Side-chain swaps in a minibinder against a bacterial restriction endonuclease

The target is a bacterial restriction endonuclease.

Target sequence: MANRSPEQGLIDEFVAHLKQHKDDNLRIETVINTSCKSKNYADVEFRSAANLHWVIEAKSDESKDRHNTIHKIFGELLKETGKTSRSDCCYAILIPESAVGFYSRAFQSIAREKFLGFGELIPIDTVFTSSATGIGQLSWESLYDDYKP

Starting binder sequence: PDFSDINYAVDEEGHYRIAERFLRVFKEALKNGASEEELEEFKTIAYVIRFKAKFRGYKDVERIADEVLDRLA

Modelled complex:
């Protein structure tokens, strides 16, 4: 697949890890959407083996779009969770593992209380990271607080 | 039963109140002979509550979800 976007590449990598994941809360049972171009669904939306409905917005760290990417993620999250929510939904963002430092630094410009409040309000239940070797998780609070200059 | 209000809780107290209601509704359902389908729905919701609590560090909420999952094991 030549010329897929960095964001789609991140999504495809993440989905490949999820399909073989040991944790039933995370392992994909039914794919709803995995295209960053979809109008009707979140970038990664699936039902897990434990029957959780995952709603995930993905953001790459493409250098020419970095500032716009940060601002857009807040609006996109607000839009996705403003839809009718259900008892079985979990909400997350997905970023490259290599981009954690970039996002953490960029978010320092936001007052901590406002940043944390946003994560509770949306909600953001976890932050997924992905690399060639696997996926990781961190809390919304850790994304902000683990910043090391 | 509808526990989607968990997605609008903004702090530990909010999560706890919803989890506590969830446990009470679950216990009543057990007393009234909940079907297998109903029990699977409770299991899913318990996993959701536990996941949200674990990542936020809401240990008291996580314990409530664990109590439901233990009874369904």

All structures and effects described here are computed predictions, and none has been checked by experiment.

The N7->R/R56->F candidate is thought to be far less able to bind the target than the starting design, which remains the reference. In the binder, N7 on helix 1 hydrogen-bonds to the backbone of target R86, and R56 on helix 3 forms salt bridges with target E120 and D125. Phenylalanine cannot pair with these acids, a plausible cost, but the candidate has no reliable bound model to inspect.

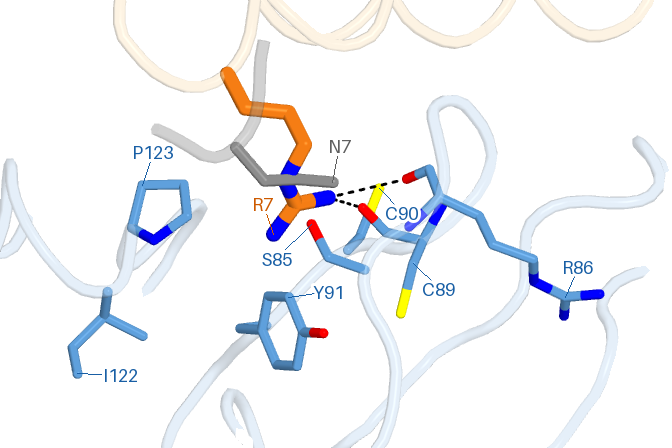
N7->R near target R86 and P123, with the old side chain gray, the new one orange and target residues blue. Dashes in these pictures mark polar contacts in a single prediction; the text follows the consensus of the predictions, so the two can differ.

Under D2->M/A9->L/V10->M, predicted affinity drops sharply. Binder loop residue D2 hydrogen-bonds to target S87, while A9 and V10 only graze target E120. The swaps remove a polar group and add hydrophobic bulk near an acid. Either could hurt, though the candidate's placement is too uncertain to tell.

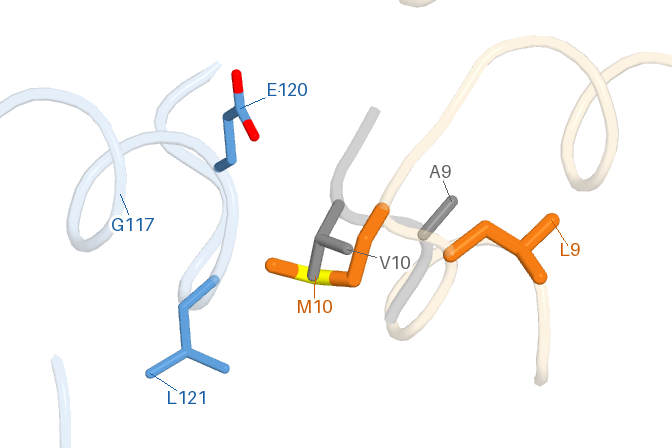
V10->M and A9->L beside target G117, E120 and L121.

Incorporating P1->M/F51->Y is expected to boost affinity, and this candidate becomes the reference. On binder helix 3, F51 lies against target L26, W54 and T126. Tyrosine keeps that packing, reaches target N25 and hydrogen-bonds to target Q137. Binder position 1 skims target S87 before and after, so the likelier contributor is the added hydroxyl, which suits a hydrophobic patch with a polar rim.

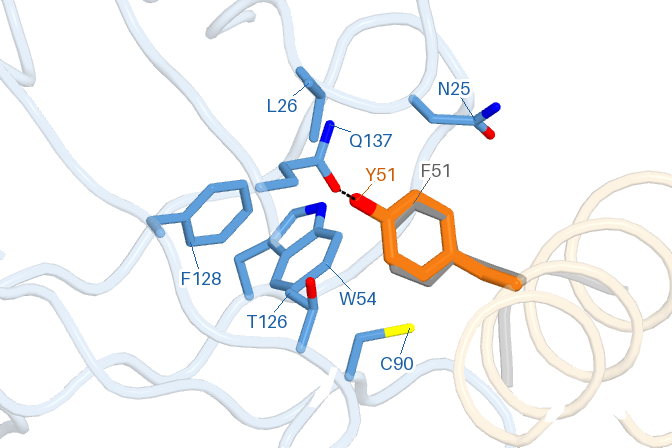
F51->Y among target N25, L26, W54, T126 and Q137.

The F55->L/R56->K candidate is classed as strongly affinity-reducing in the predictions. On binder helix 3, F55 rests on target T126 and Q137, whereas leucine meets target D125. Lysine keeps the charge of R56 but neither salt bridge, suggesting that arginine's reach and forked tip matter. Binder Y51 also slips off target L26 and T126.

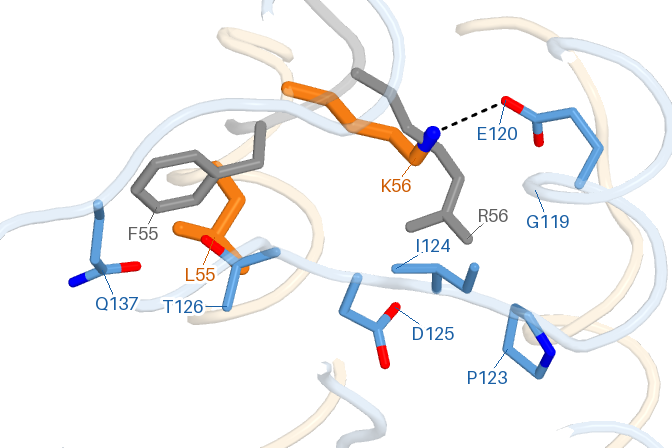
F55->L and R56->K near target E120, D125, T126 and Q137.

Following S4->T/N7->W/V10->K, the binder is predicted to bind far less tightly. In the reference, helix 1 holds a target loop, with binder S4 against target R86 and its backbone bonded to target S87. Tryptophan may be too large for the neighbouring site of binder N7, but no dependable complex emerges to confirm this.

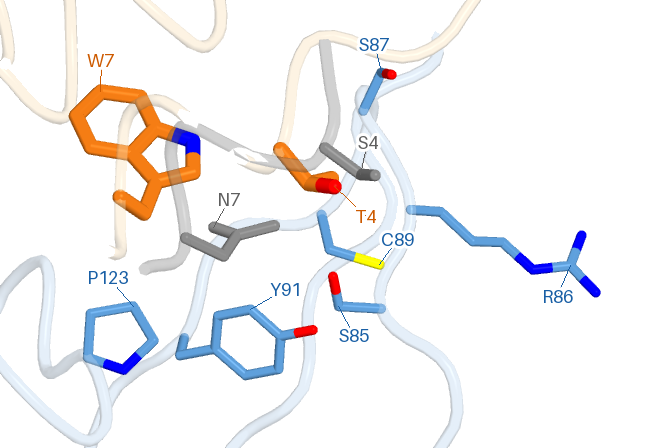
N7->W and S4->T laid onto the reference pose, near target R86, S87 and P123.

The S4->N/N7->M/Y51->L swaps are thought to leave the binder much less able to bind. Methionine cannot reproduce the hydrogen bond from N7 to target R86, and leucine lacks the ring and hydroxyl that Y51 presents to target W54 and Q137. Both sites may suffer, although the binding geometry is unresolved.

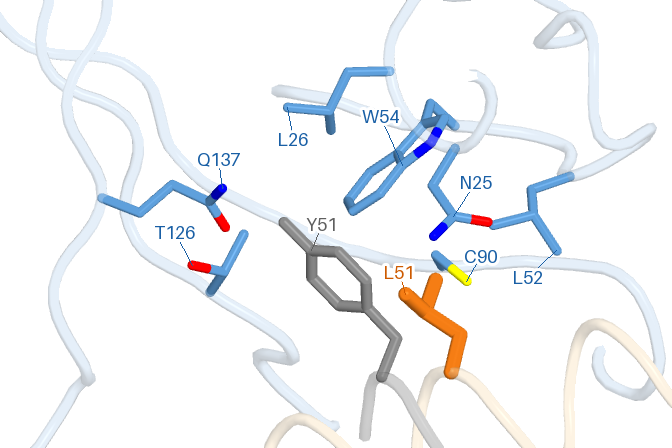
Y51->L among target L26, W54, T126 and Q137.

Under V10->R/Y47->N/R71->L, modelled affinity goes up, and all three swaps pass into the reference. Binder Y47 on helix 3 leans on target A50, while asparagine only brushes that area. R10 sits loosely by target E120, where its charge may help, and binder position 71 on helix 4 makes no lasting contact. Elsewhere, binder Y8 gains a hydrogen bond to target S85 and binder R56 settles against target D125. No single swap can be credited.

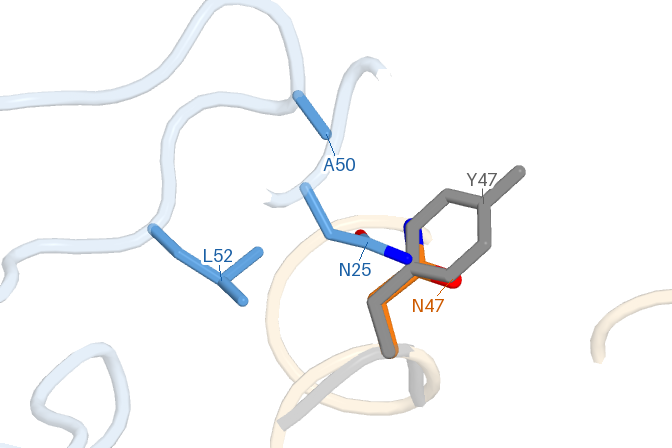
Y47->N beside target N25, A50 and L52.

Incorporating Y51->F/F55->E is expected to leave affinity about the same, so the reference stands. Phenylalanine keeps the packing of binder Y51 without its bond to target Q137. Glutamate gives up the contact of F55 with that residue but hydrogen-bonds to target T126, so one polar contact may offset the other.

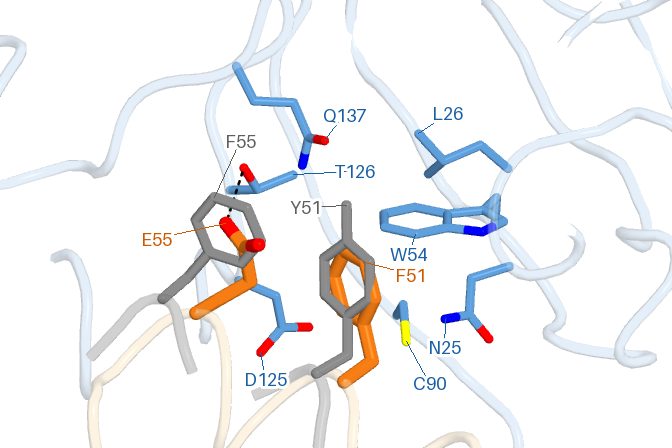
Y51->F and F55->E near target W54, T126 and Q137.

The prediction for N7->D/K52->L/F55->Y is a large reduction in affinity. Binder K52 on helix 3 bonds to the backbone of target C89 and forms a salt bridge with target D125, and a leucine side chain can do neither. Aspartate also removes the hydrogen-bond donor of binder N7. These explanations are tentative because the candidate cannot be placed reliably.

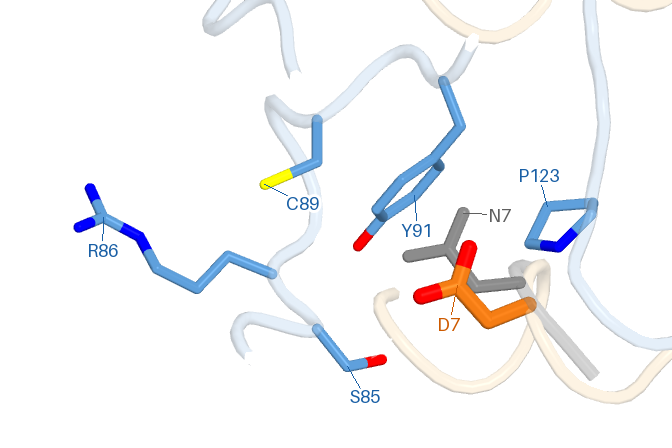
N7->D laid onto the reference pose, near target R86, C89 and P123.

Following F3->E/Y51->N/R56->H, the binder is expected to hold the target far less tightly. Loop residue F3 bonds to target S87 through its backbone, which glutamate could also do. Losing the ring against target W54 and the arginine at target E120 and D125 seems more serious, though no clear binding mode is found.

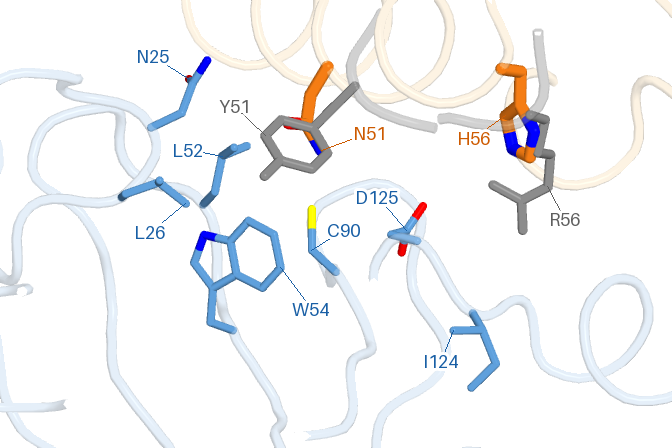
Y51->N and R56->H near target L26, W54 and D125.

The K27->E/K54->E candidate is thought to be less able to bind. Neither binder position, on helices 2 and 3, touches the target consistently before or after, so direct contacts do not explain the decline. The added negative charge may be unfavorable near a site containing target E120 and D125.

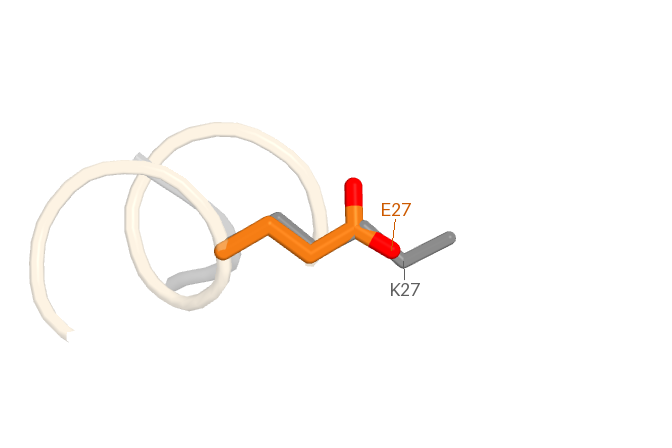
K27->E, with no target residue close enough to be drawn.

Under H15->F/F55->I/D60->E, computed affinity holds roughly steady, and the reference is kept. Isoleucine moves binder position 55 from target T126 and Q137 to target D125, while the other new side chains have no stable target partner. Binder R10 gains a salt bridge with target E120, but binder Y51 loses target L26 and T126. Such gains and losses may cancel.

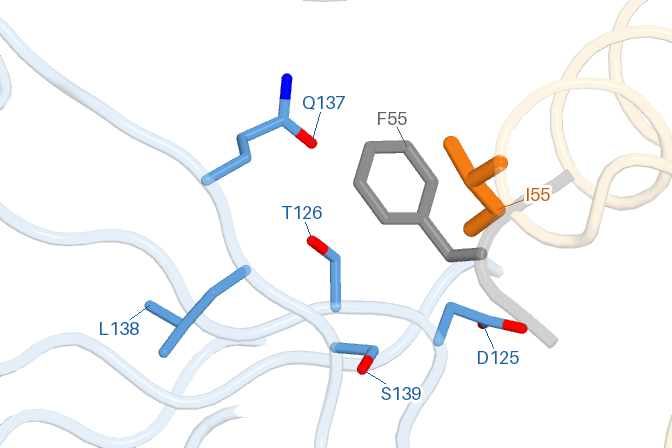
F55->I beside target D125, T126 and Q137.

Incorporating R10->K/T44->N/Y51->V is predicted to reduce affinity greatly. Binder N44 on helix 3 hydrogen-bonds to target N51, but valine reaches only target L52, abandoning the patch that tyrosine covers. The backbone bonds from binder F3 and S4 to target S87 also disappear, suggesting a disturbance across the interface.

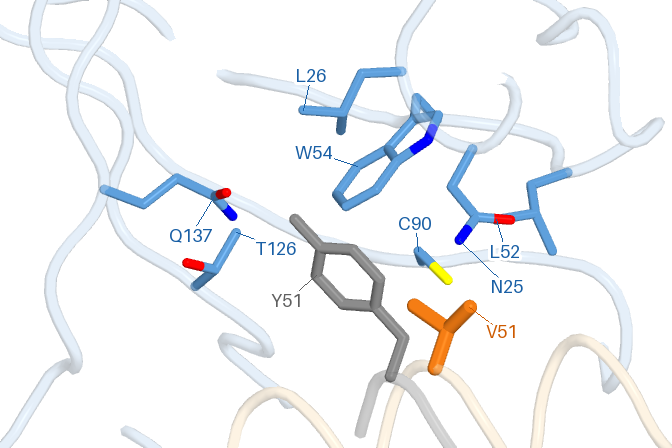
Y51->V among target L26, L52, W54 and T126.

Y51->S/R56->K also falls in the strongly affinity-reducing class of predictions. Serine scarcely reaches target N25 and L52, and lysine again fails to reproduce the salt bridges to target E120 and D125. Binder F55 picks up target W54, apparently without making up for the missing ring.

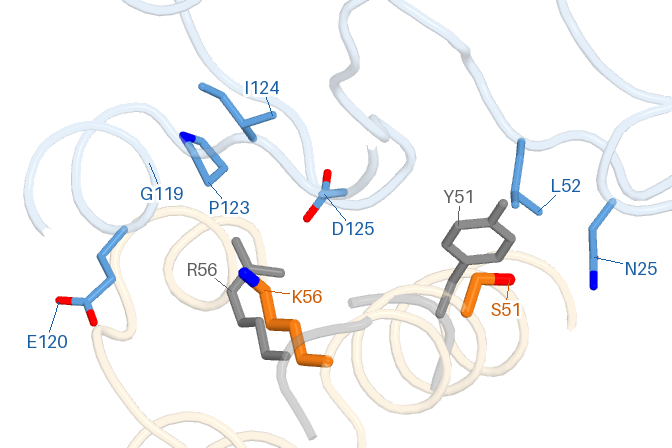
Y51->S and R56->K near target N25, L52, E120 and D125.

Following Y51->F/Y58->K, modelled binding is much weaker. Phenylalanine again keeps the packing and loses the bond to target Q137. In the binder loop after helix 3, lysine replaces the hydrogen bond from Y58 to target E120 with a salt bridge. Since Y51->F is tolerated alongside F55->E, suspicion falls on Y58->K, but the contacts do not account for so large a drop.

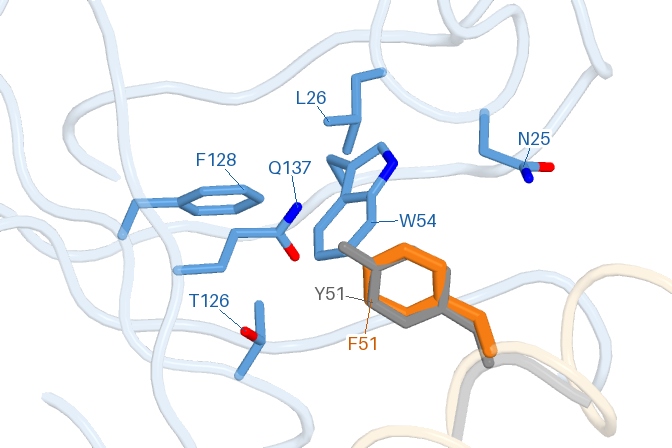
Y51->F among target N25, L26, W54, T126 and Q137.

The M1->R/I45->M/R56->A swaps are thought to leave the binder far less able to bind. Methionine preserves the contact of binder I45 with target S87, whereas alanine cannot reach the acids that R56 engages. That loss is the likeliest cause, though the backbone bonds from binder F3 and S4 to target S87 vanish too.

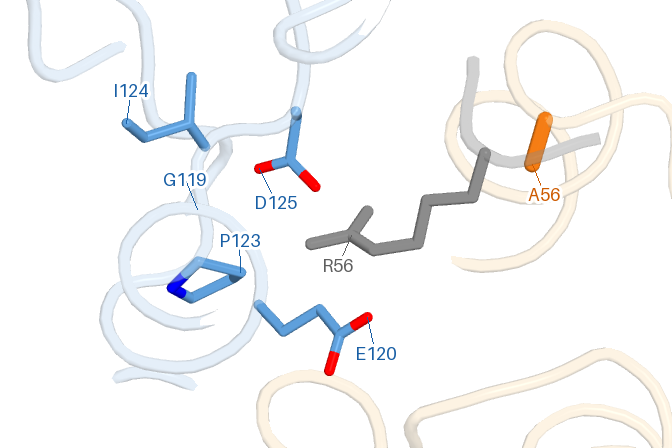
R56->A near target E120, P123 and D125.

Under H15->R/T44->S/V48->Y, expected affinity falls steeply. Binder V48 on helix 3 nestles among target L52, D88 and C90, and binder T44 lies against target N51. Tyrosine may overfill a space suited to valine, but there is no trustworthy complex in which to see this.

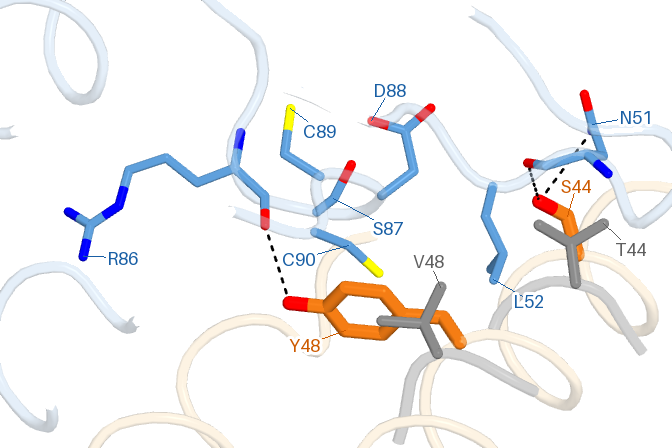
V48->Y and T44->S near target N51, L52, D88 and C90.

Incorporating F3->L/Y8->E/I45->L is predicted to reduce affinity. Both leucines maintain contact with target S87, but glutamate on binder helix 1 loses the hydrogen bond from Y8 to target S85. Binder V48 also parts from target C90, and either loss may contribute.

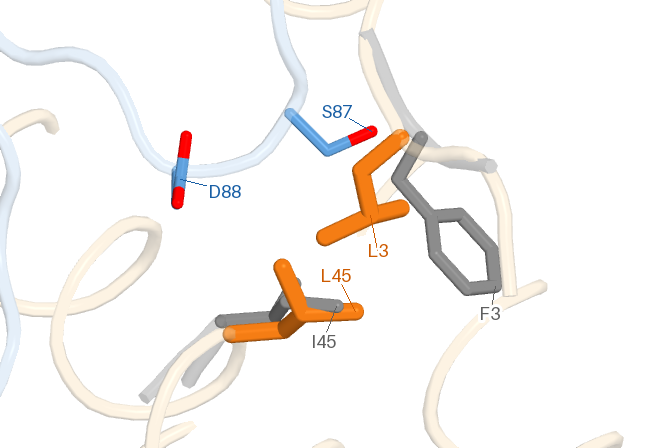
F3->L and I45->L beside target S87 and D88.

The E40->K/F55->M/K59->P candidate is classed as affinity-enhancing in the predictions and becomes the reference. Flexible methionine keeps the contacts of binder F55 with target T126 and Q137 and extends to target L138. Binder Y51 gains a hydrogen bond to target T126, and binder N7 replaces Y8 as the partner of target S85, while binder Y58 loses its bond to target E120. Binder positions 40 and 59 make no persistent contact but could act through charge or helix shape, so methionine cannot take sole credit.

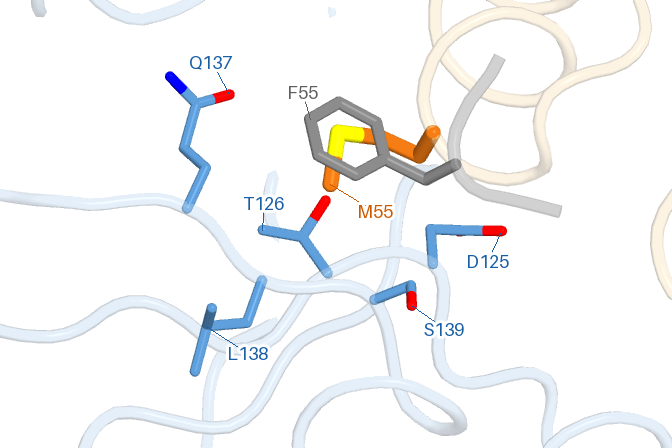
F55->M beside target T126, Q137 and L138.

The best design overall carries P1->M/V10->R/E40->K/Y47->N/F51->Y/F55->M/K59->P/R71->L. It is predicted to bind far better than the starting design, and its interface is modelled with confidence.

Final binder sequence: MDFSDINYARDEEGHYRIAERFLRVFKEALKNGASEEELKEFKTIANVIRYKAKMRGYPDVERIADEVLDLLA

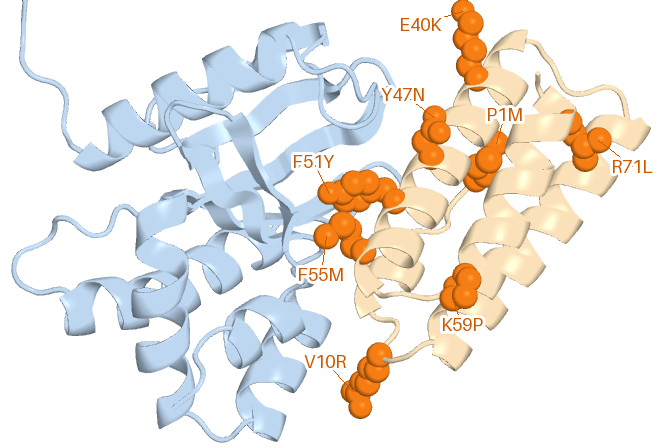
The final complex, with the target pale blue, the binder pale orange and side chains that differ from the start as orange spheres.

The predictions favor an interface carried mainly by binder helix 3, although every candidate combines swaps and individual preferences are therefore inferred. Position 51 is best served by an aromatic ring over target L26 and W54, preferably tyrosine, which also bonds to target T126 and Q137. Lysine at 52 and arginine at 56 pair with target D125, and a compact valine suits 48. Position 55 is more tolerant, with methionine present in the best design. Near the binder's N-terminus, the backbones of F3 and S4 and the amide of N7 hold the target loop from S85 to S87.

The predictions disfavor replacing binder N7 or R56, even with lysine at 56, and placing a smaller, non-aromatic residue at 51, since every such candidate fares far worse. On thinner evidence, they also argue against bulk at 48, replacing K52 or Y58, and turning the lysines at 27 and 54 into acids.